# Redesigning a helix-and-loop interface, one substitution at a time

The target is a DUF72 domain-containing protein from Rheinheimera.

Target sequence: MYYLGCPMWANEQWRGSLFDASCPASDFLAQYSRYFNAVEGNTTFYADPSAATVLRWQANADAGFRFTLKVPQQISHRLRGSERAAALAQWLELLQPLRAQIGLCHLQLSAQYLVTADNDFPLLLQQLRQFSLVAVEVRHPALFTKGDAEQQLHQLLRQTECERVILDSRALFAQAPLSAALQDAQQKKPRLPVHVCALGPTPMFRFIGVSNLTANRSFYQPWLHKIAQWLEEGRTPYAFFHTEDNISAPLLAQQFARELFELCGADHPVLRPWPADLAPNQNSLF

Starting binder sequence: MKEELVEELVKKLKDVKNYKEFEKRFEELIEEYLKENGPGSLSKEEIEHIKLFVYILNGFPDNY

Folding the sequences together gives this model.
């Protein structure tokens, strides 16, 4: 079993494809969760949800659904010491009603953040791990050199039972940036080497692809085999698929899931007929 | 992509313990392939793609 998702559940342009043509915005999460069993929830990075919003997430997501929620930027990037511990405790208390549906807390660190320079970083991870599973995304270049700093990071993550997020943006950066969406994505997404690590039982993988779906295949093909291997080893991977504007993200994820099913028989709800599959003239871009 | 070459490299590199050893042995195996099949039988882009494919698929314990 694996978790599959997009970087959001709310996109009006998914009406008539993933969603019913008349899907109201209040139903986006419920309809998303029919096909995807996870989401990379990024809005929590910028703003806390209300308590009422957390309850709506709990009620509207399918029972097997898992949120991966990004730790607020103020906590991951700015606060340190006791102020960070207090802010994190408040955020986790806000999320308490949703706890059973949280797959991973996603701790995304800045490009300037070197974990070995923060003596309280292990305490941050321990505090998060008391609440949920944790996946840490690093961006500092020293952590991509296969040197001492990276070894120290991996030792710490193993000791605290945290995952390291794997990000593969090669498909995005292989494209000439001829559209505004590609230009924006190439400015915002990290351009870092692919480092593959599964430090624990729930590896988190982010694939940053492009809306030209056929251009992704040569870049994601090794990941079909890697995820199949993780499943055979008894691991539960979380795989998240992006495109430059995310309009095609669900189709990219479905394409990957279909090929994974063909490779190793791993089934997924995303392979069920979508509303678009019930319409005449269904187009296949594969 | 040279699927037979990829399968062979995965098998031959299955037992390496770290990325430094992987890189050394991968380079040796590619040099042997080029000697047998000609220096133009793989482009630099193909070699990099195959290297990443084999690296991802073998999934070393991250003992960098």
């Amino acid at each position: 079993m694996y978790y599959l998702g997009c970087p959001m559940w709310a996109n009006e342009q998914w009406r008539g494809s993933l969603f019913d043509a008349s899907c109201p915005a209040s139903d986006f999460l419920a309809q998303y969760s029919r096909y995807f069993n996870a989401v990379e929830g990024n809005t929590t990075f910028y703003a806390d949800p209300s308590a009422a919003t957390v309850l709506r997430w709990q009620a509207n997501a399918d029972a097997g659904f898992r949120f991966t929620l990004k730790v607020p930027q103020q906590i991951s990037h700015r606060l340190r010491g006791s102020e960070r511990a207090a802010a994190l405790a408040q955020w986790l208390e806000l999320l308490q009603p949703l706890r059973a549906q949280i797959g991973l807390c996603h701790l995304q660190l800045s490009a300037q953040y070197l974990v070995t320079a923060d003596n309280d970083f292990p305490l941050l991870l321990q505090q998060l791990r008391q609440f949920s599973l944790v996946a840490v995304e690093v961006r500092h270049p020293a952590l991509f050199t296969k040197g001492d700093a990276e070894q120290q990071l991996h030792q710490l993550l193993r000791q605290t039972e945290c995952e390291r997020v794997i990000l593969d943006s090669r498909a995005l950066f292989a494209q000439a940036p001829l559209s505004a969406a590609l230009q924006d994505a190439q400015q915002k997404k990290p351009r870092l080497p692919v480092h593959v690590c599964a430090l624990g039982p729930t590896p988190m993988f982010r694939f940053i692809g492009v809306s030209n779906l056929t251009a992704n295949r040569s870049f994601y093909q090794p990941w079909l085999h890697k995820i199949a291997q993780w499943l055979e080893e008894g691991r539960t991977p979380y795989a998240f698929f992006h495109t430059e504007d995310n309009i095609s993200a669900p189709l990219l994820a479905q394409q990957f899931a279909r090929e994974l099913f063909e490779l190793c028989g791993a089934d997924h709800p995303v392979l069920r007929p979508w509303p678009a599959d019930l319409a005449p003239n269904q187009n296949s871009l594969f | 992509m040279k699927e037979e070459l990829v399968e062979e490299l995965v098998k031959k590199l299955k037992d390496v313990k770290n990325y430094k050893e992987f890189e050394k042995r991968f380079e040796e195996l590619i040099e042997e392939y080029l000697k047998e099949n000609g220096p133009g039988s793989l482009s630099k882009e193909e070699i990099e793609h195959i290297k990443l494919f084999v690296y991802i698929l073998n999934g070393f314990p991250d003992n960098y």

Both the structures and the changes in binding described here come from a computational model that scores predicted interfaces; none of them were measured in a laboratory.

## L57V

The first substitution replaced a leucine in the binder's third helix with valine, and predicted affinity rose by a large margin. The mutant became the running best, the design on which the next substitution was tried.

For the starting design, the model found no placement on the target that it trusted, so there are no reliable earlier contacts for L57. In the mutant, V57 lay against the target's P222 and H225, and its backbone formed a hydrogen bond with the target's K226. Both side chains are nonpolar, so the main difference is size. A likely reason for the gain is that the smaller valine suited a tight spot beside P222 and H225, though without a trusted starting pose this remains a guess.

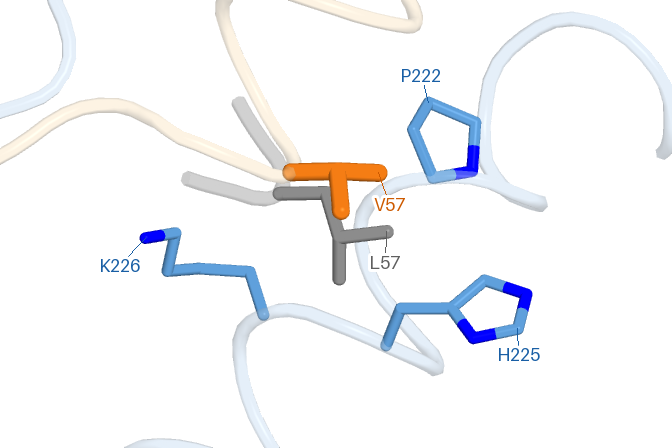
Close-up of L57V, with the old side chain in gray, the new one in orange and the target's P222, H225 and K226 in blue. Here and below, any dashes link polar atoms that lie close in one sampled model; some don't hold up in repeat predictions, and the text doesn't count them.

## L52Y

This substitution, also in the third helix, put a larger, aromatic side chain with a hydroxyl group where a leucine had been. The calculation saw practically no difference, and the running best stayed as it was.

L52 had rested against the target's R170. Y52 kept that contact and reached the target's V194 as well. Meanwhile the binder's own I56 lost its contact with V194, so one residue seems to have taken over from another. That exchange may be why the extra bulk brought no predicted benefit.

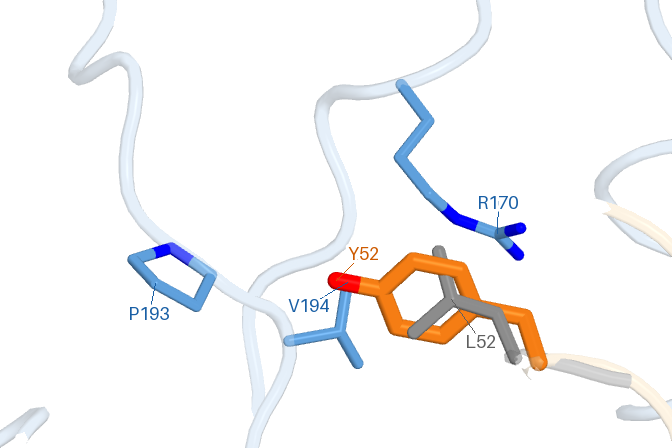
Close-up of L52Y, with the target's R170, P193 and V194.

## F53Q

Here a large aromatic side chain in the third helix gave way to a polar, uncharged one. The mutant was predicted to bind less well than the running best, and the substitution was dropped.

F53 had packed against the target's Q221 and P222. Q53 still touched P222, and its side chain made hydrogen bonds to the target's R170 and to the backbone of S218. There were other gains: the binder's E3 bonded to Q221, L52 reached V194, and the backbone of Y64 bonded to the target's Q151. Against that, the binder's H49 lost both its hydrogen bond to the backbone of S218 and its packing there. On a simple count, the mutant looks well connected. The negative prediction suggests that the new polar contacts did not make up for the lost aromatic surface.

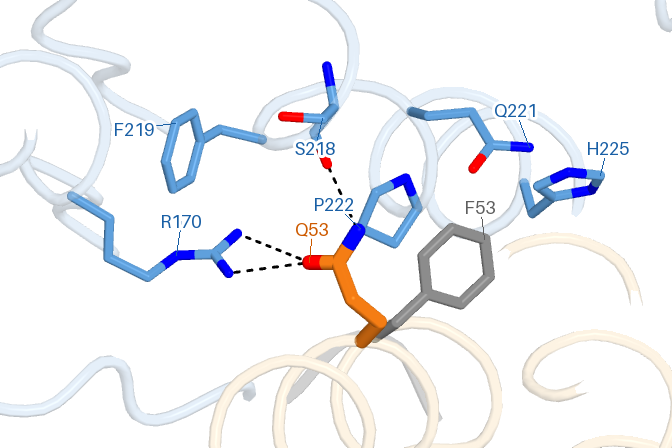
Close-up of F53Q, with the target's R170, S218, F219, Q221, P222 and H225.

## Y55F

Tyrosine and phenylalanine differ by a single hydroxyl group, and this substitution removed it from position 55 in the third helix. Predicted affinity fell sharply, and the running best was kept.

Y55 had been busy. Its side chain made hydrogen bonds to the target's K146 and to the backbone of V196, and it packed against H195 and V196. F55 kept only the packing against V196. Elsewhere, the binder's H49 lost its contact with the target's F219. The most direct explanation is the missing hydroxyl, since phenylalanine's side chain cannot form ordinary hydrogen bonds like the two that disappeared.

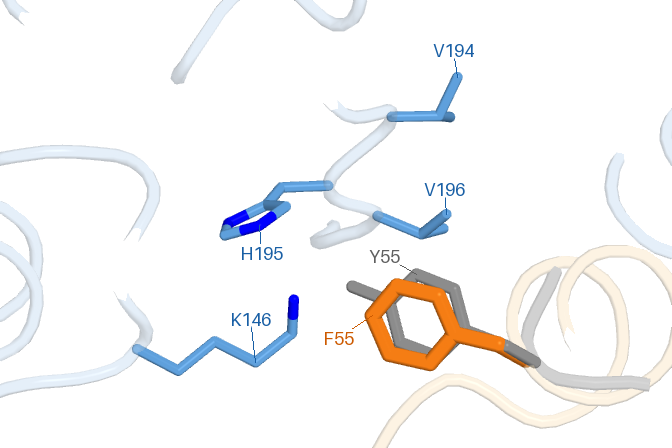
Close-up of Y55F, with the target's K146, V194, H195 and V196.

## L52F

Position 52 came up again, this time with an aromatic side chain that lacks tyrosine's hydroxyl. The calculation strongly disfavored the mutant, and L52 stayed in place.

F52 touched more of the target than leucine had, adding V194 and P222 to the existing contact with R170. The binder's F53 also gained H225, and I56 gained K226. The losses fell on neighboring residues: Y55 no longer packed against the target's H195 and V196, and I56 let go of V194. It may be that the bulky ring disturbed this neighboring packing. That does not fully settle the matter, because the similarly bulky tyrosine had been tolerated at the same position.

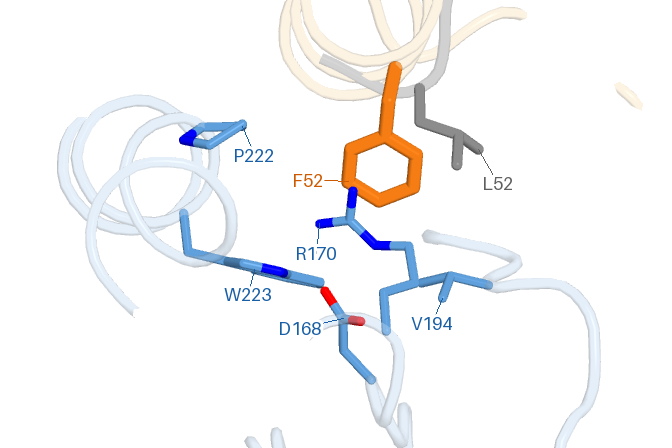
Close-up of L52F, with the target's D168, R170, V194, P222 and W223.

## H49N

This substitution exchanged a histidine near the middle of the third helix for the smaller, still polar asparagine. The predicted effect was close to nil, so the running best was left unchanged.

The contacts alone would have suggested otherwise. H49 had made a side-chain hydrogen bond to the backbone of the target's S218 and had packed against S218 and F219. N49 made no lasting contact with the target at all. The likeliest reading is that the histidine's contacts contributed little to predicted binding, even though they were easy to see in the model.

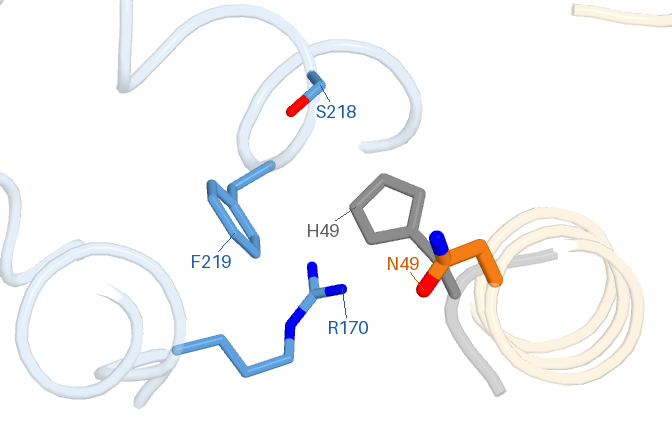
Close-up of H49N, with the target's R170, S218 and F219.

## Y55W

After phenylalanine, position 55 received tryptophan, which is larger than tyrosine and also lacks its hydroxyl. The mutant was predicted to bind much more weakly, and Y55 was retained.

W55 packed against the target's K146 but lost the hydrogen bonds to K146 and to the backbone of V196, along with the packing on H195 and V196. Around it, the binder's L52 picked up V194 while I56 lost it, and the backbone hydrogen bond from V57 to the target's K226 disappeared. Like the phenylalanine mutant, this one points to the value of tyrosine's hydroxyl: a larger aromatic surface did not replace it.

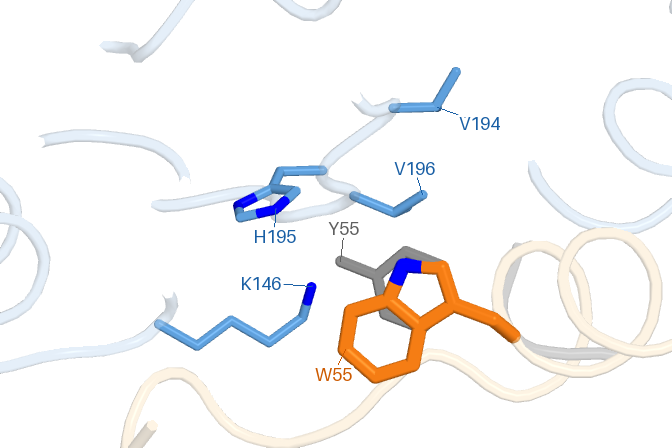
Close-up of Y55W, with the target's K146, V194, H195 and V196.

## F60S

This substitution lay in the loop that follows the third helix, where a large aromatic residue was replaced by a small polar one. The mutant was predicted to strengthen binding, and it became the new running best.

F60 had made no lasting contact with the target, and S60 managed only a slight touch on V196. The clearer changes were in neighboring binder residues: F53 now also packed against the target's H225, and P61 packed against C197. Perhaps removing a bulky side chain that was doing little at the interface let its neighbors settle more closely, but the contacts do not prove it.

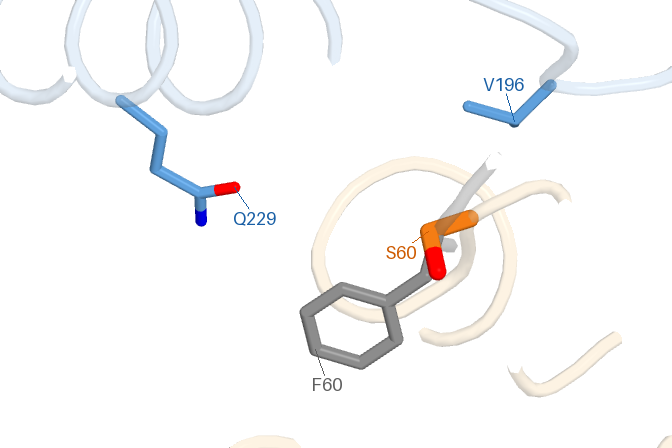
Close-up of F60S, with the target's V196 and Q229.

## I56R

With F60S now in the running best, this substitution placed a long, positively charged side chain in the third helix where a nonpolar one had been. Predicted binding dropped drastically, and I56 was kept.

I56 had packed against four target residues, V194, V196, P222 and W223, while its backbone formed a hydrogen bond with K226. With arginine there, the model no longer found a placement it trusted, so no new contacts can be described. The surroundings of I56 are largely nonpolar, and a charged side chain is probably costly to bury among them.

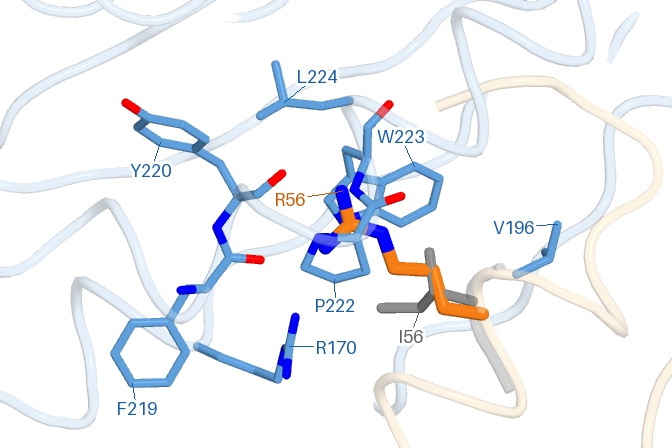
Close-up of I56R, with the mutant laid onto the earlier design's pose and the target's R170, V196, F219, Y220, P222, W223 and L224.

## Y64F

The last residue of the binder lost its hydroxyl group in this substitution. The calculation rated the mutant about level with the running best, which was not replaced.

Y64 had only brushed the target's K146, and F64 did the same. With so little contact before or after, the hydroxyl probably had no important role here, in contrast to the one on Y55.

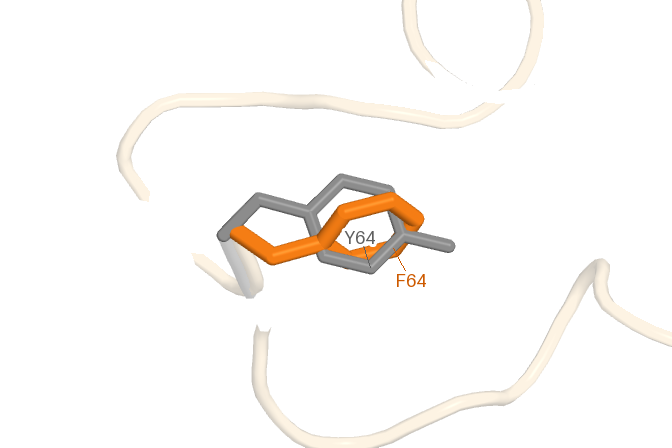
Close-up of Y64F; no target residue is close enough to be drawn.

## F53E

At position 53, this substitution replaced the aromatic ring with a negatively charged side chain. It was predicted to diminish binding severely, and F53 remained.

In the running best, F53 packed against the target's Q221, P222 and H225. Once glutamate took its place, the model had no trusted pose to offer. A plausible reason is that a charged group is a poor substitute for a ring that had been resting against P222 and its neighbors.

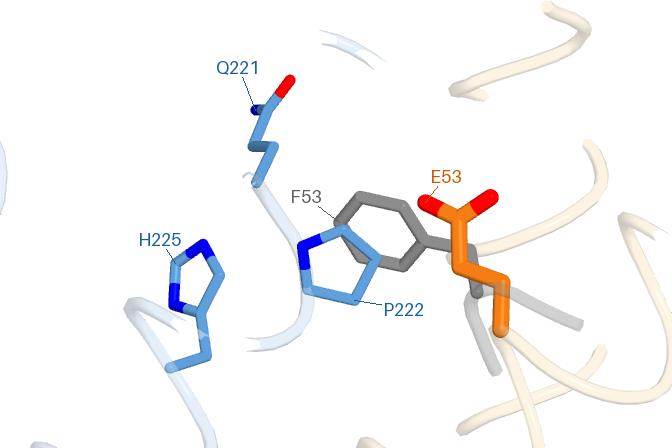
Close-up of F53E, with the target's Q221, P222 and H225.

## F53Q, now alongside F60S

The same glutamine substitution had been tried before F60S was adopted. On the newer running best it was again disfavored, this time by a wide margin, and it was not carried forward.

Earlier, Q53 had at least been modelled with a set of polar contacts. Now no reliable pose emerged. F53 also had more to lose, since in this background it packed against the target's H225 as well as Q221 and P222. Both results fit the idea that this position favors a large aromatic surface over polarity, with or without a charge.

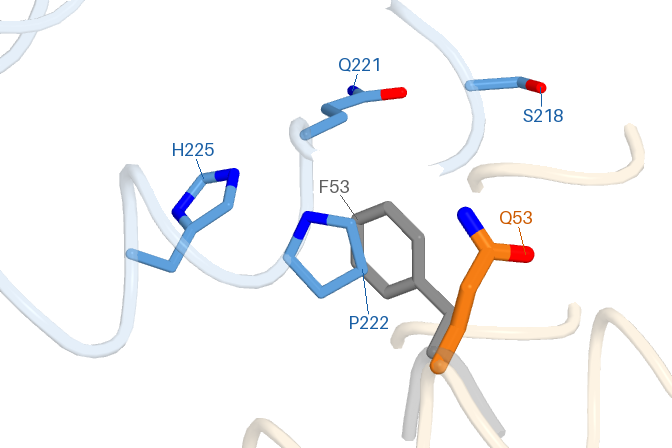
Close-up of F53Q in the F60S background, with the target's S218, Q221, P222 and H225.

## Y55F, now alongside F60S

This was another repeat on the newer background, again removing only the hydroxyl of Y55. The prediction was as bleak as before: a large loss of affinity, with Y55 retained.

The tyrosine's hydrogen bonds to the target's K146 and to the backbone of V196 vanished, as did its packing on H195 and V196. F55 packed only against K146. The remaining contact differed from the one in the earlier phenylalanine mutant, but the hydrogen bonds were missing in both, which again suggests that the hydroxyl matters.

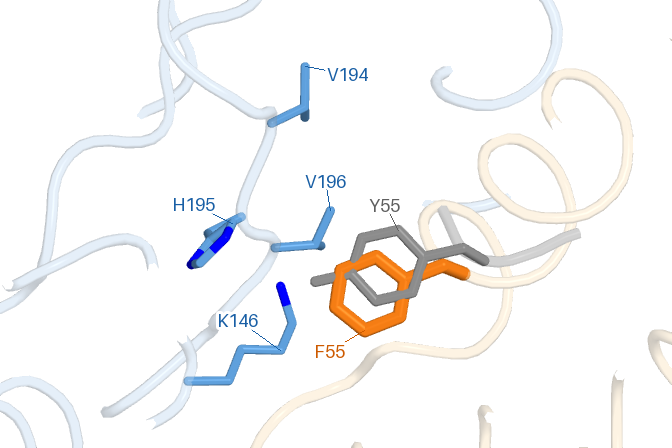
Close-up of Y55F in the F60S background, with the target's K146, V194, H195 and V196.

## V57Q

This substitution returned to position 57, replacing valine with the longer, polar glutamine. Predicted affinity collapsed, and V57 stayed.

V57 had packed against the target's P222 and H225, and its backbone had formed hydrogen bonds with K226 and Q229. With glutamine, no trusted placement remained. The side chain's greater length, its polarity or both may be to blame; this single mutant cannot separate them.

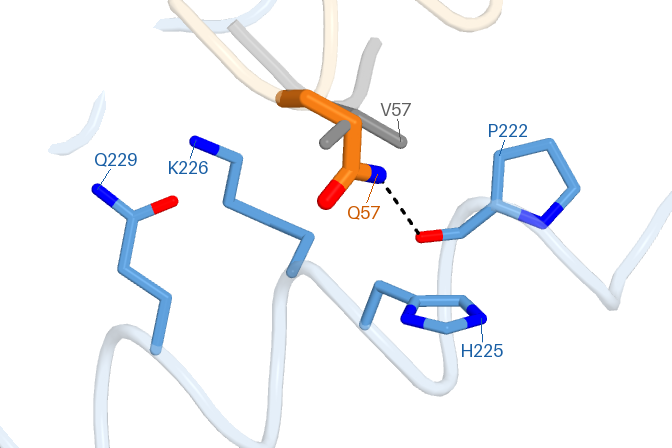
Close-up of V57Q, with the target's P222, H225, K226 and Q229.

## N58D

Near the end of the third helix, asparagine was exchanged for aspartate, which is almost the same size but negatively charged. The predicted effect was strongly negative, and the running best kept N58.

N58 had made only a slight contact with the target's K226, and the mutant gave no reliable pose. The contacts do not explain this result. A negative charge near a lysine might even have been expected to help.

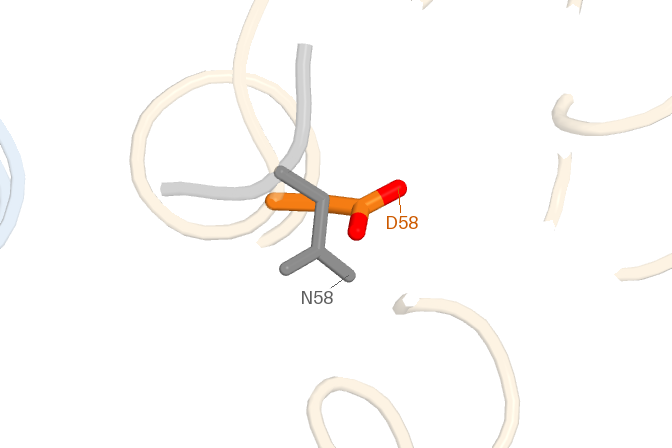
Close-up of N58D; no target residue is close enough to be drawn.

## The final design

The overall best was the design carrying L57V and F60S together, with a predicted affinity far above that of the starting design and an interface the model placed with confidence.

Final binder sequence: MKEELVEELVKKLKDVKNYKEFEKRFEELIEEYLKENGPGSLSKEEIEHIKLFVYIVNGSPDNY

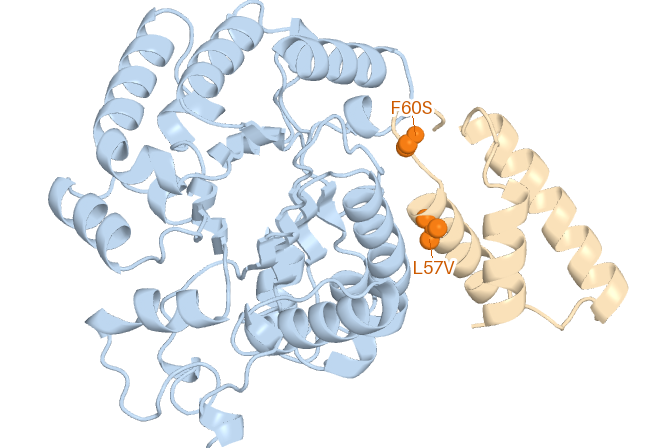
The whole final complex, with the target in pale blue, the binder in pale orange and the side chains that differ from the start shown as orange spheres.

## What this target wants from a binder

The predictions favor a binder whose third helix presents a mostly nonpolar face with one well-placed tyrosine. F53, I56 and V57 together cover the target's P222, with H225, V194, V196 and W223 around it. Position 53 calls for a large aromatic side chain, as glutamine and glutamate both fared worse. Position 56 appears to need a nonpolar one, though only arginine was tried against it. Position 57 favors compact, nonpolar valine over leucine and glutamine.

Position 55 needs tyrosine in particular. Phenylalanine and tryptophan kept the aromatic character but lost the hydrogen bonds to K146 and to the backbone of V196, and both were strongly disfavored.

Other positions are less clear-cut. Leucine and tyrosine were about equal at 52, yet phenylalanine was poor. H49 and Y64 tolerated the one change tried at each. At 58, the safest course is to keep asparagine and avoid aspartate, even though the reason is unclear. In the loop, small, polar serine was favored over phenylalanine at 60. Nearby, P61 packs against C197, A198 and L199, and D62 forms a salt bridge with R158; neither was tested by substitution, so their importance remains open.

Above all, the predictions advise against placing charged or polar side chains where the helix meets P222, and against judging a mutant by its number of contacts alone.